# Substitutions in a nanobody directed at 7,8-dihydroneopterin aldolase

The target is 7,8-dihydroneopterin aldolase from an Acidobacteriota bacterium.

Target sequence: MTGEISVRGIRFHAFHGLTKLERKIGVRHRVDVDLVAPIGRAAESDRVEDTIDYRQVHDLVVKIGRENSFHLIETLAVRIARELLSTFSCERVRVAVQKETPVVDGIVDSVGVSVTLDRETT

Starting nanobody sequence, numbered sequentially along the chain: EVQLVESGGGLVQTGDSLRLSCAASGSISSDYSMAWFRQAPGKQRELVARVSFTGFTIYADFAKVRFTISRDTAKQTVYLQMSSLRPEDTAVYYCAVNELLGEYWGQGTQVTVSS

Co-folded model of the target and the binder:
Amino acid sequence: MTGEISVRGIRFHAFHGLTKLERKIGVRHRVDVDLVAPIGRAAESDRVEDTIDYRQVHDLVVKIGRENSFHLIETLAVRIARELLSTFSCERVRVAVQKETPVVDGIVDSVGVSVTLDRETT
Amino acid sequence: EVQLVESGGGLVQTGDSLRLSCAASGSISSDYSMAWFRQAPGKQRELVARVSFTGFTIYADFAKVRFTISRDTAKQTVYLQMSSLRPEDTAVYYCAVNELLGEYWGQGTQVTVSS
Repeated sequence: MTGEISVRGIRFHAFHGLTKLERKIGVRHRVDVDLVAPIGRAAESDRVEDTIDYRQVHDLVVKIGRENSFHLIETLAVRIARELLSTFSCERVRVAVQKETPVVDGIVDSVGVSVTLDRETT
Repeated sequence: EVQLVESGGGLVQTGDSLRLSCAASGSISSDYSMAWFRQAPGKQRELVARVSFTGFTIYADFAKVRFTISRDTAKQTVYLQMSSLRPEDTAVYYCAVNELLGEYWGQGTQVTVSS
């Protein structure tokens, strides 16, 4: 049995961007993660050891987000997606990254990117 | 093909320490995790610890205090430092690599802890 595990609204302050302002002062980021994984064993055992612990997903995302300073949020999104897919037993990961206070000449609510990676067949 | 070779297992006494190592040969993508699992006779294989490409660690509850996972990315090698070993730690310990293209497993190394 396959299910989707979601960790949405992960927020942190970080220094991703092209502008000196973004890289020096930073902006607020939001990350949403959706993982497609087997959930059948966990549904029968009721044990966290048999599923993906979403607390660990959250902590890994925040670690990647805070410990790097990329020029593009595309790079951040792909890096998060690759590390999630390689760290957890999931078939697909979707990562959406937004800057909630984007540095643009104008008024927008946010700018963002979404990536989806599938585990290739062995 | 990726091949994993575990070493460092053996027979030890209760309270002893032991360091397992596992080297991966062959081409692996740059973004991979390495892990240790164990399987005691008649039991299911269980995660001991995992370390991500950037050093994020995951430990099973039984391992949190007594075991330490680490990796050397240049050598494609993962280590498990086990301390204060107990008879219930007796198992075959397996190395695993998880990457985008799949999972790879070693043949295992036996750890036996006598009282």

All structures and binding effects described here come from computed models of the complex, not from measurement.

## Contacts of the three CDR loops

The L101I variant of the binder is predicted to engage the target about as strongly as the starting design does. Leucine and isoleucine at this CDR3 position both rest against target E120, so the change in branching seems to matter little. The starting design remains the running best.

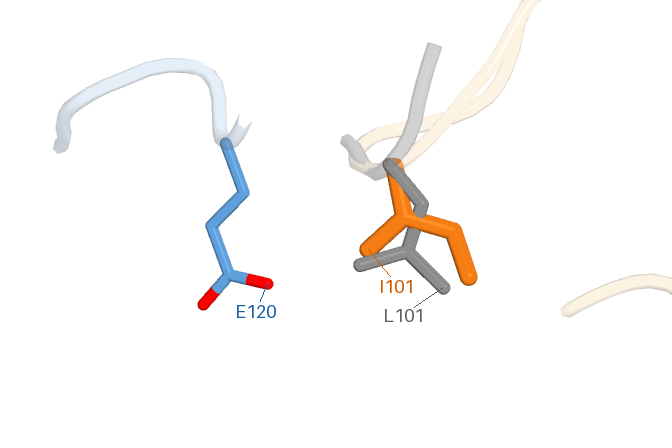
Binder L101I beside target E120, with the old side chain gray, the new one orange and target residues blue, as in all the close-ups. Throughout, dashed lines are the polar contacts of just the one model drawn; only those that persist from model to model count as bonds in the text.

For the variant carrying S33V and F53R, predicted binding is impaired. In the running best, binder S33 in CDR1 hydrogen-bonds to the backbone of target S86, and F53 in CDR2 only grazes target E83. Valine has no hydroxyl to make that bond, but the variant cannot be placed reliably on the target, and the two effects cannot be separated. Neither substitution is kept.

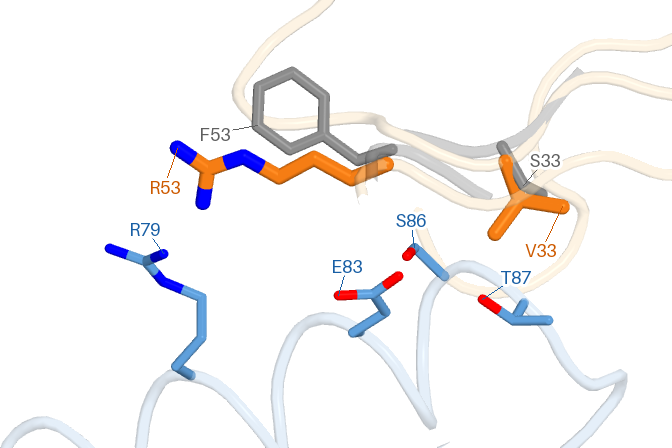
Binder S33V and F53R, overlaid on the earlier pose, with target R79, E83, S86 and T87.

After F56E and L100H, modelled binding of the target deteriorates. Binder F56 in CDR2 had covered target Q56, D59, L60 and K63, while L100 in CDR3 lay against target L85 and made a backbone-to-backbone hydrogen bond with E120. No dependable binding geometry emerges for the variant. Both substitutions make a hydrophobic contact polar, and the glutamate would also approach target D59, so either could be responsible. The pair is dropped.

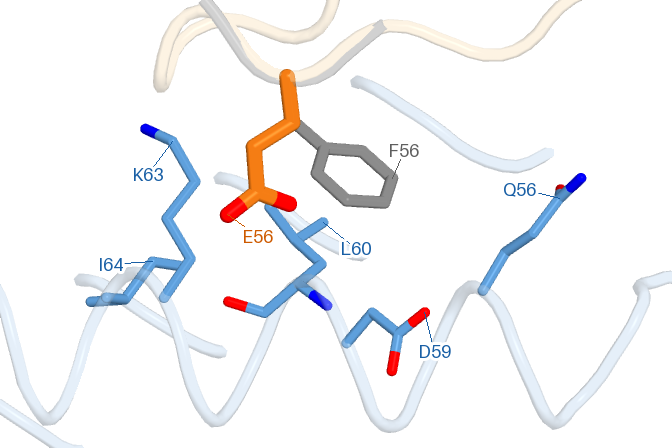
Binder F56E, overlaid on the earlier pose, with target Q56, D59, L60, K63 and I64.

With I58T and L101Q introduced, the predicted affinity for the target falls. Binder I58 in CDR2 had leaned on target Q56 and F88, and L101 on target E120. The variant's position is too uncertain to assign new contacts. Reduced nonpolar surface beside F88 is a plausible cause, although the glutamine may contribute, and the starting design stays in place.

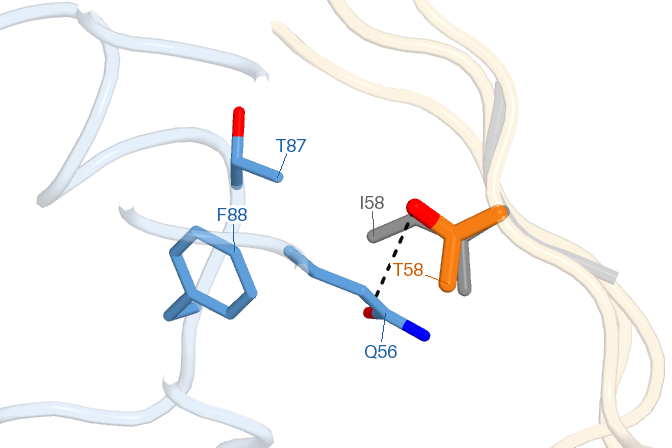
Binder I58T with target Q56, T87 and F88.

## Around target E83, T87 and R119

Computed engagement of the target by the variant combining T54S and E99D intensifies greatly. Binder T54 in CDR2 had hydrogen-bonded to target K63 and E83 through both backbone and side chain, and pressed against E83. Serine keeps only the two kinds of hydrogen bond to E83. In CDR3, D99 retains the backbone hydrogen bond that E99 made to target R119. Binder D31 gains a salt bridge with target R79, though it also nears the like charge of E83.

The shorter side chains may let the loops settle more comfortably, but the contacts do not show which substitution matters more. Both are carried forward in the new running best.

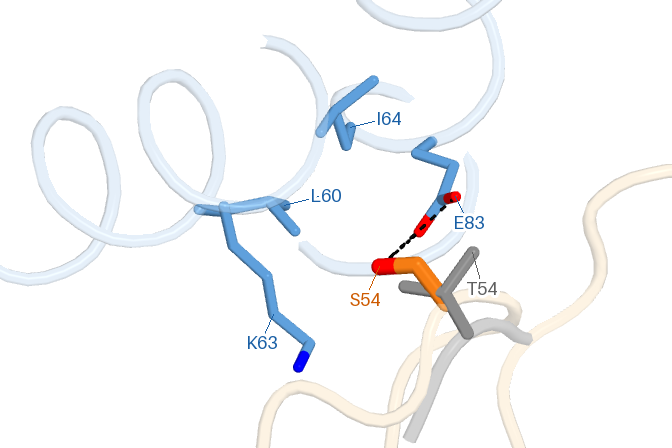
Binder T54S with target L60, K63, I64 and E83.

The S54Y variant is expected to engage the target far less strongly than the running best does. Tyrosine reaches target I64, R79 and E83, hydrogen-bonds to R79 and keeps the backbone bond to E83. However, the serine's side-chain bond to E83 is gone, as are the salt bridge from binder D31 to target R79 and the contact of binder S52 with target T87. The ring probably displaces its neighbors at a cost that its own contacts do not repay. Serine is retained.

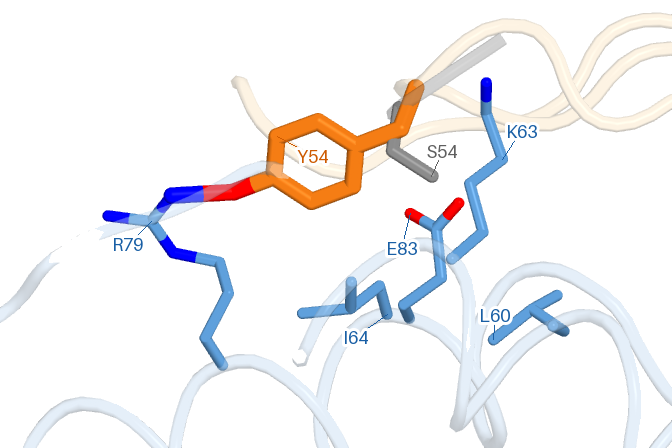
Binder S54Y with target L60, K63, I64, R79 and E83.

Predicted binding is severely impaired in the variant with R50E and F53Q. In the running best, these CDR2 residues lie against target T87 and E83, respectively. The variant finds no well-defined placement. Shortening residue 50 and reversing its charge could disrupt the contact with T87, but the glutamine's share is unknown, and both substitutions are discarded.

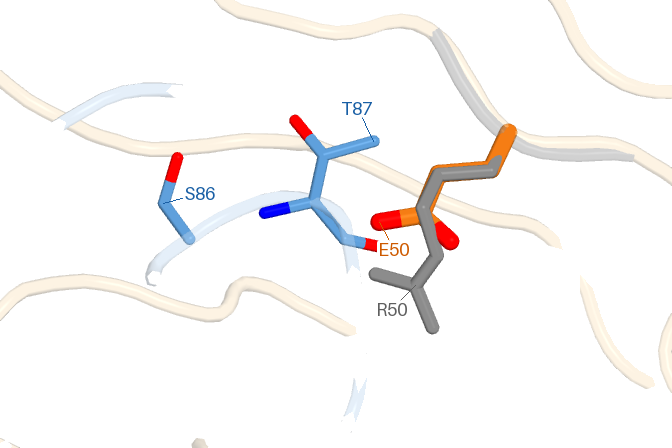
Binder R50E, overlaid on the earlier pose, with target S86 and T87.

## The helical surface from target R82 to T87

Modelled binding after L100F remains comparable. Phenylalanine meets the same target residues as leucine, R82 and L85, and binder S30 gains a hydrogen bond to R82. This patch appears to accept either an aliphatic or an aromatic hydrophobe, and the running best keeps its leucine.

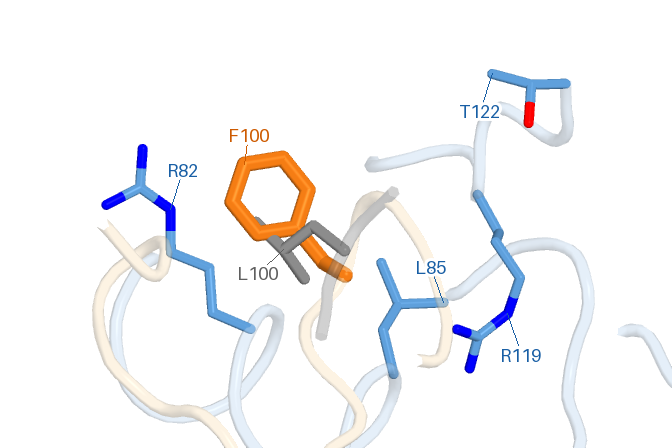
Binder L100F with target R82, L85, R119 and T122.

With S33L introduced, the predicted affinity falls sharply. The hydroxyl that bonded to the backbone of target S86 is removed, and the modelled complex loses its reliable arrangement. As this substitution stands alone, it suggests that binder position 33 needs a small side chain, a hydrogen-bonding one, or both. That reading also fits the earlier variant containing valine. S33 stays.

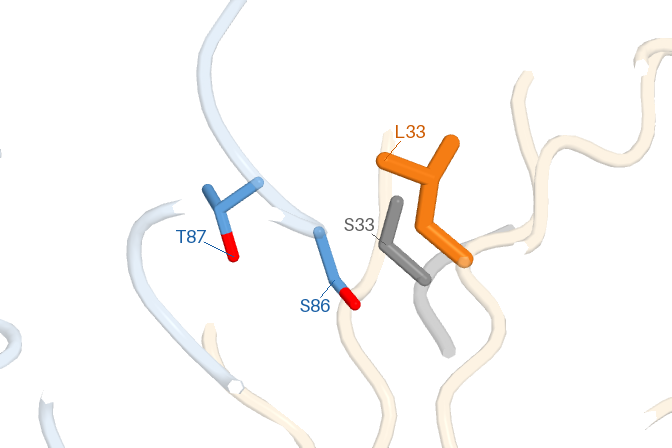
Binder S33L with target S86 and T87.

Computed engagement by the F53Y variant persists essentially unchanged. Either ring lies against target E83, and the added hydroxyl finds no hydrogen-bonding partner on the target. Binder D31 is no longer close to the like charge of E83, but this brings no evident benefit, and the substitution is not adopted.

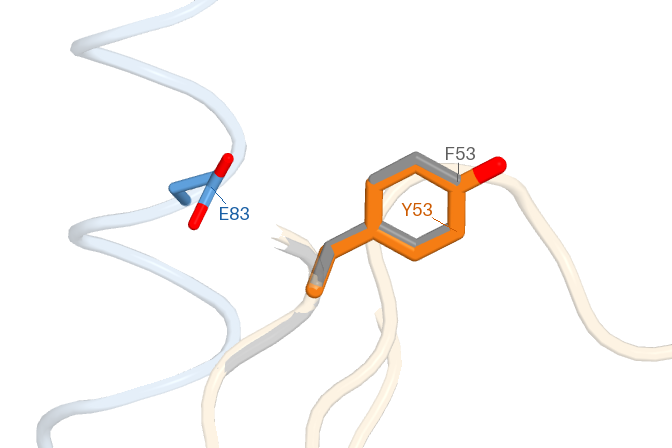
Binder F53Y with target E83.

The Y32N variant is predicted to engage the target about as strongly as the running best does. Both side chains at this CDR1 position merely brush target S86. Binder S52 gains contact with target E83, and S54 a backbone hydrogen bond to K63, while D31 loses both its salt bridge with R79 and its proximity to E83. Position 32 seems to contribute little directly, and the tyrosine remains.

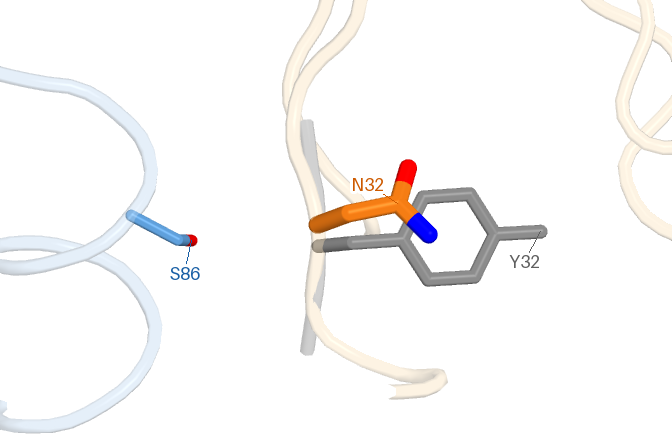
Binder Y32N with target S86.

For Y32T together with S54T, predicted binding is heavily impaired. Binder residue 32 still only skims target S86. The restored T54 hydrogen-bonds to target K63 and E83 and presses on E83, but lacks the serine's backbone bond to E83. Binder S52 trades its contact with target T87 for one with E83, and the bridge from binder D31 to target R79 disappears.

Since position 32 tolerated asparagine, the extra methyl group at 54 is the likelier cause, although a specific effect of T32 is not excluded. Neither substitution is kept.

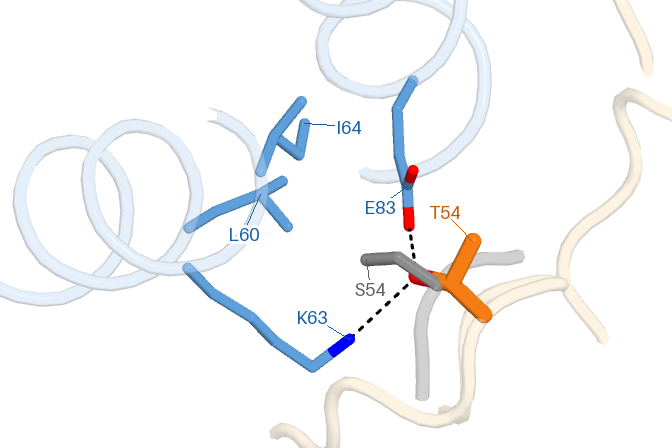
Binder S54T with target L60, K63, I64 and E83.

After S52H, modelled binding deteriorates markedly. Binder S52 in CDR2 had hydrogen-bonded to target E83 while sitting against T87, and the histidine variant has no trustworthy bound orientation. Although an imidazole can form hydrogen bonds, it is probably too bulky to do so in the space that serine occupies. The running best is unchanged.

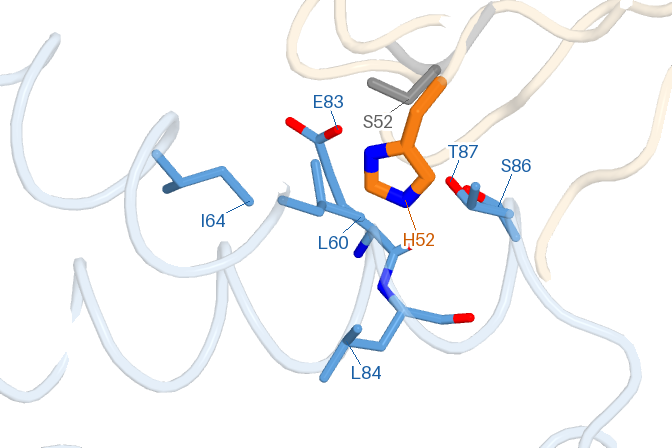
Binder S52H, overlaid on the earlier pose, with target L60, I64, E83, L84, S86 and T87.

## Target F88, the adjoining loops and the E83 patch

With S54I and I58G introduced, the expected affinity drops steeply. Isoleucine at binder position 54 cannot make a side-chain hydrogen bond to target E83, and glycine at 58 has no side chain to lay against target Q56 and F88. Either loss could account for the result, and the variant's placement is too doubtful to distinguish them. Both are set aside.

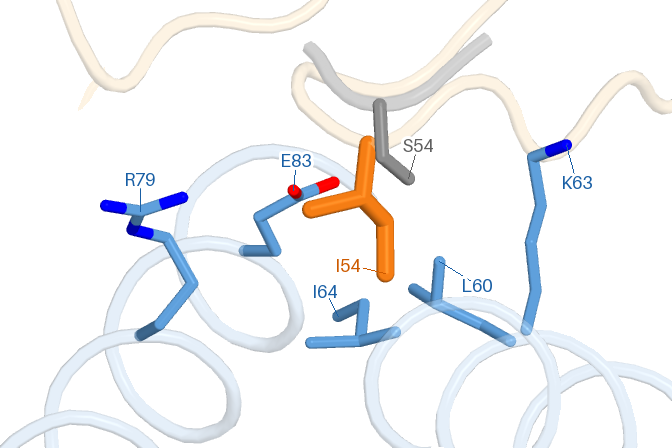
Binder S54I, overlaid on the earlier pose, with target L60, K63, I64, R79 and E83.

Predicted engagement by the variant bearing I58V and D99Y wanes drastically. Binder V58 still touches target Q56 but no longer reaches F88. Y99 makes only glancing contact with target S86 and R119, and the backbone hydrogen bond to R119 is lost. Binder L100 also leaves target R82 and L85, although S33 gains contact with S86. The tyrosine may shift CDR3 while the valine weakens the CDR2 contact, so the loss cannot be assigned to one site. Neither is carried forward.

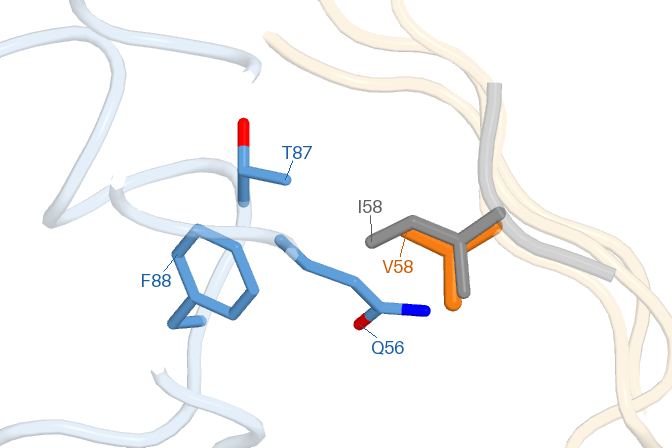
Binder I58V with target Q56, T87 and F88.

The variant with N98R and L101V is predicted to engage the target more strongly than the running best does. Binder N98 in CDR3 had touched target S86 and hydrogen-bonded to R119. Arginine keeps the S86 contact and instead bonds to the backbone of target T87 and to S89. Binder V101 rests against target E120, whereas L101 had no consistent contact in the running best.

These gains apparently outweigh placing R98 near the like charge of target R119 and losing the bridge from binder D31 to target R79. The substitutions are not tested separately, and both enter the new running best.

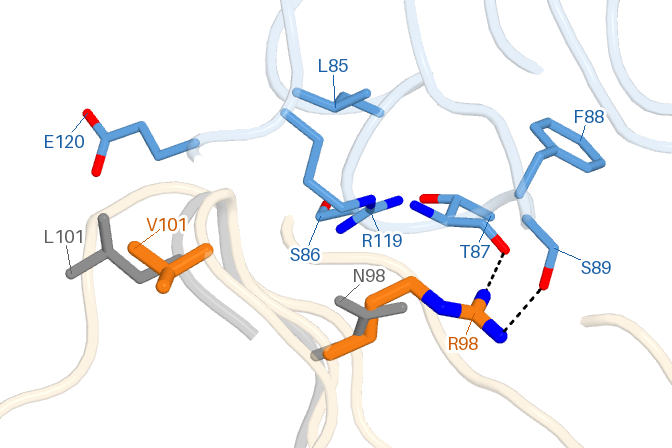
Binder N98R and L101V with target L85, S86, T87, F88, S89, R119 and E120.

In the S52I variant, computed binding is greatly impaired. Isoleucine contacts target L60 and T87 but forfeits the hydrogen bond to E83. Binder R50 loses its contact with target T87, and D31 its backbone bond to S86. D31 does move away from target E83 and bridge to R82, and binder R98 gains contact with S89, yet these changes do not compensate. Together with the histidine result, this suggests that position 52 needs a compact hydroxyl-bearing residue, and serine is kept.

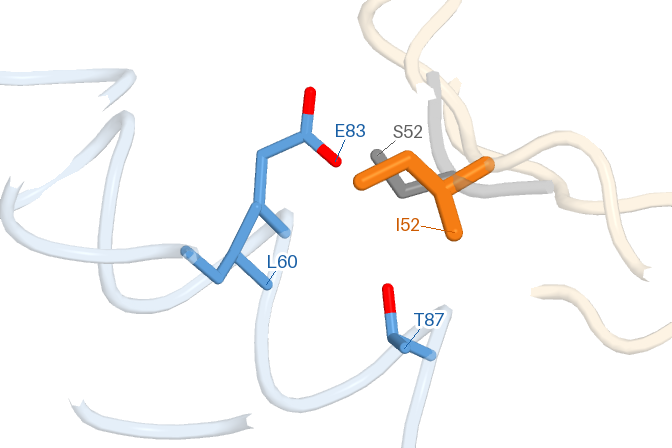
Binder S52I with target L60, E83 and T87.

Modelled binding after F53T improves. Threonine stays against target E83, as phenylalanine did, and binder S52 now rests on E83 too. Binder S30 gains a hydrogen bond to target R82, while D31 forms a salt bridge with R82 and leaves the like charge of E83. The backbone bond from binder D31 to target S86 and the bond from binder R98 to target S89 are lost. Removing the ring may let CDR1 and CDR2 fit the helix better, which would also explain why tyrosine offered no gain. F53T is carried forward.

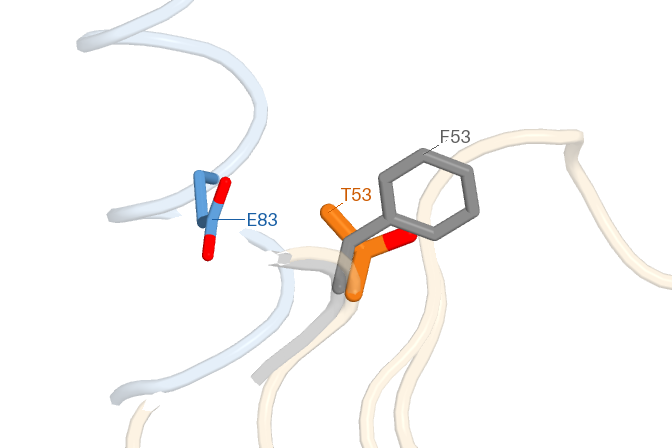
Binder F53T with target E83.

## The resulting interface

The best design overall carries F53T, T54S, N98R, E99D and L101V. It is predicted to bind far more strongly than the starting nanobody, and its interface is modelled with confidence.

Final nanobody sequence: EVQLVESGGGLVQTGDSLRLSCAASGSISSDYSMAWFRQAPGKQRELVARVSTSGFTIYADFAKVRFTISRDTAKQTVYLQMSSLRPEDTAVYYCAVRDLVGEYWGQGTQVTVSS

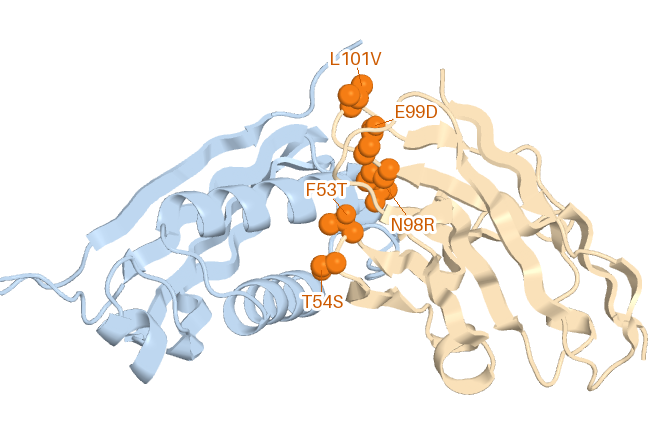
The whole final complex, with the target pale blue, the binder pale orange and the side chains that differ from the start shown as orange spheres.

Against the target helix bearing E83, S86 and T87, the predictions favor small hydroxyl-bearing side chains. Binder S52 and S54 hydrogen-bond to E83, S33 bonds to the backbone of S86, and threonine at 53 is preferred to phenylalanine or tyrosine. Bulky replacements at 33, 52 and 54 are the clearest changes to avoid, even when they add contacts.

Around this polar center, the predictions favor keeping hydrophobic cover: binder F56 over target Q56, D59, L60 and K63, binder I58 against Q56 and F88, and leucine or phenylalanine at binder 100 against R82 and L85. Variants with polar or smaller residues at these sites fare worse, though each carries a second substitution. The same caveat applies to reversing the charge of binder R50 beside target T87.

At the edges, the favored design pairs binder S30 and D31 with target R82, lays R98 along target residues 86 to 89, and keeps the backbone of D99 bonded to target R119. Binder position 32 accepts asparagine and position 101 accepts several aliphatic residues, making them the apparent places for variation, provided the small hydrogen-bonding residues at the center are preserved.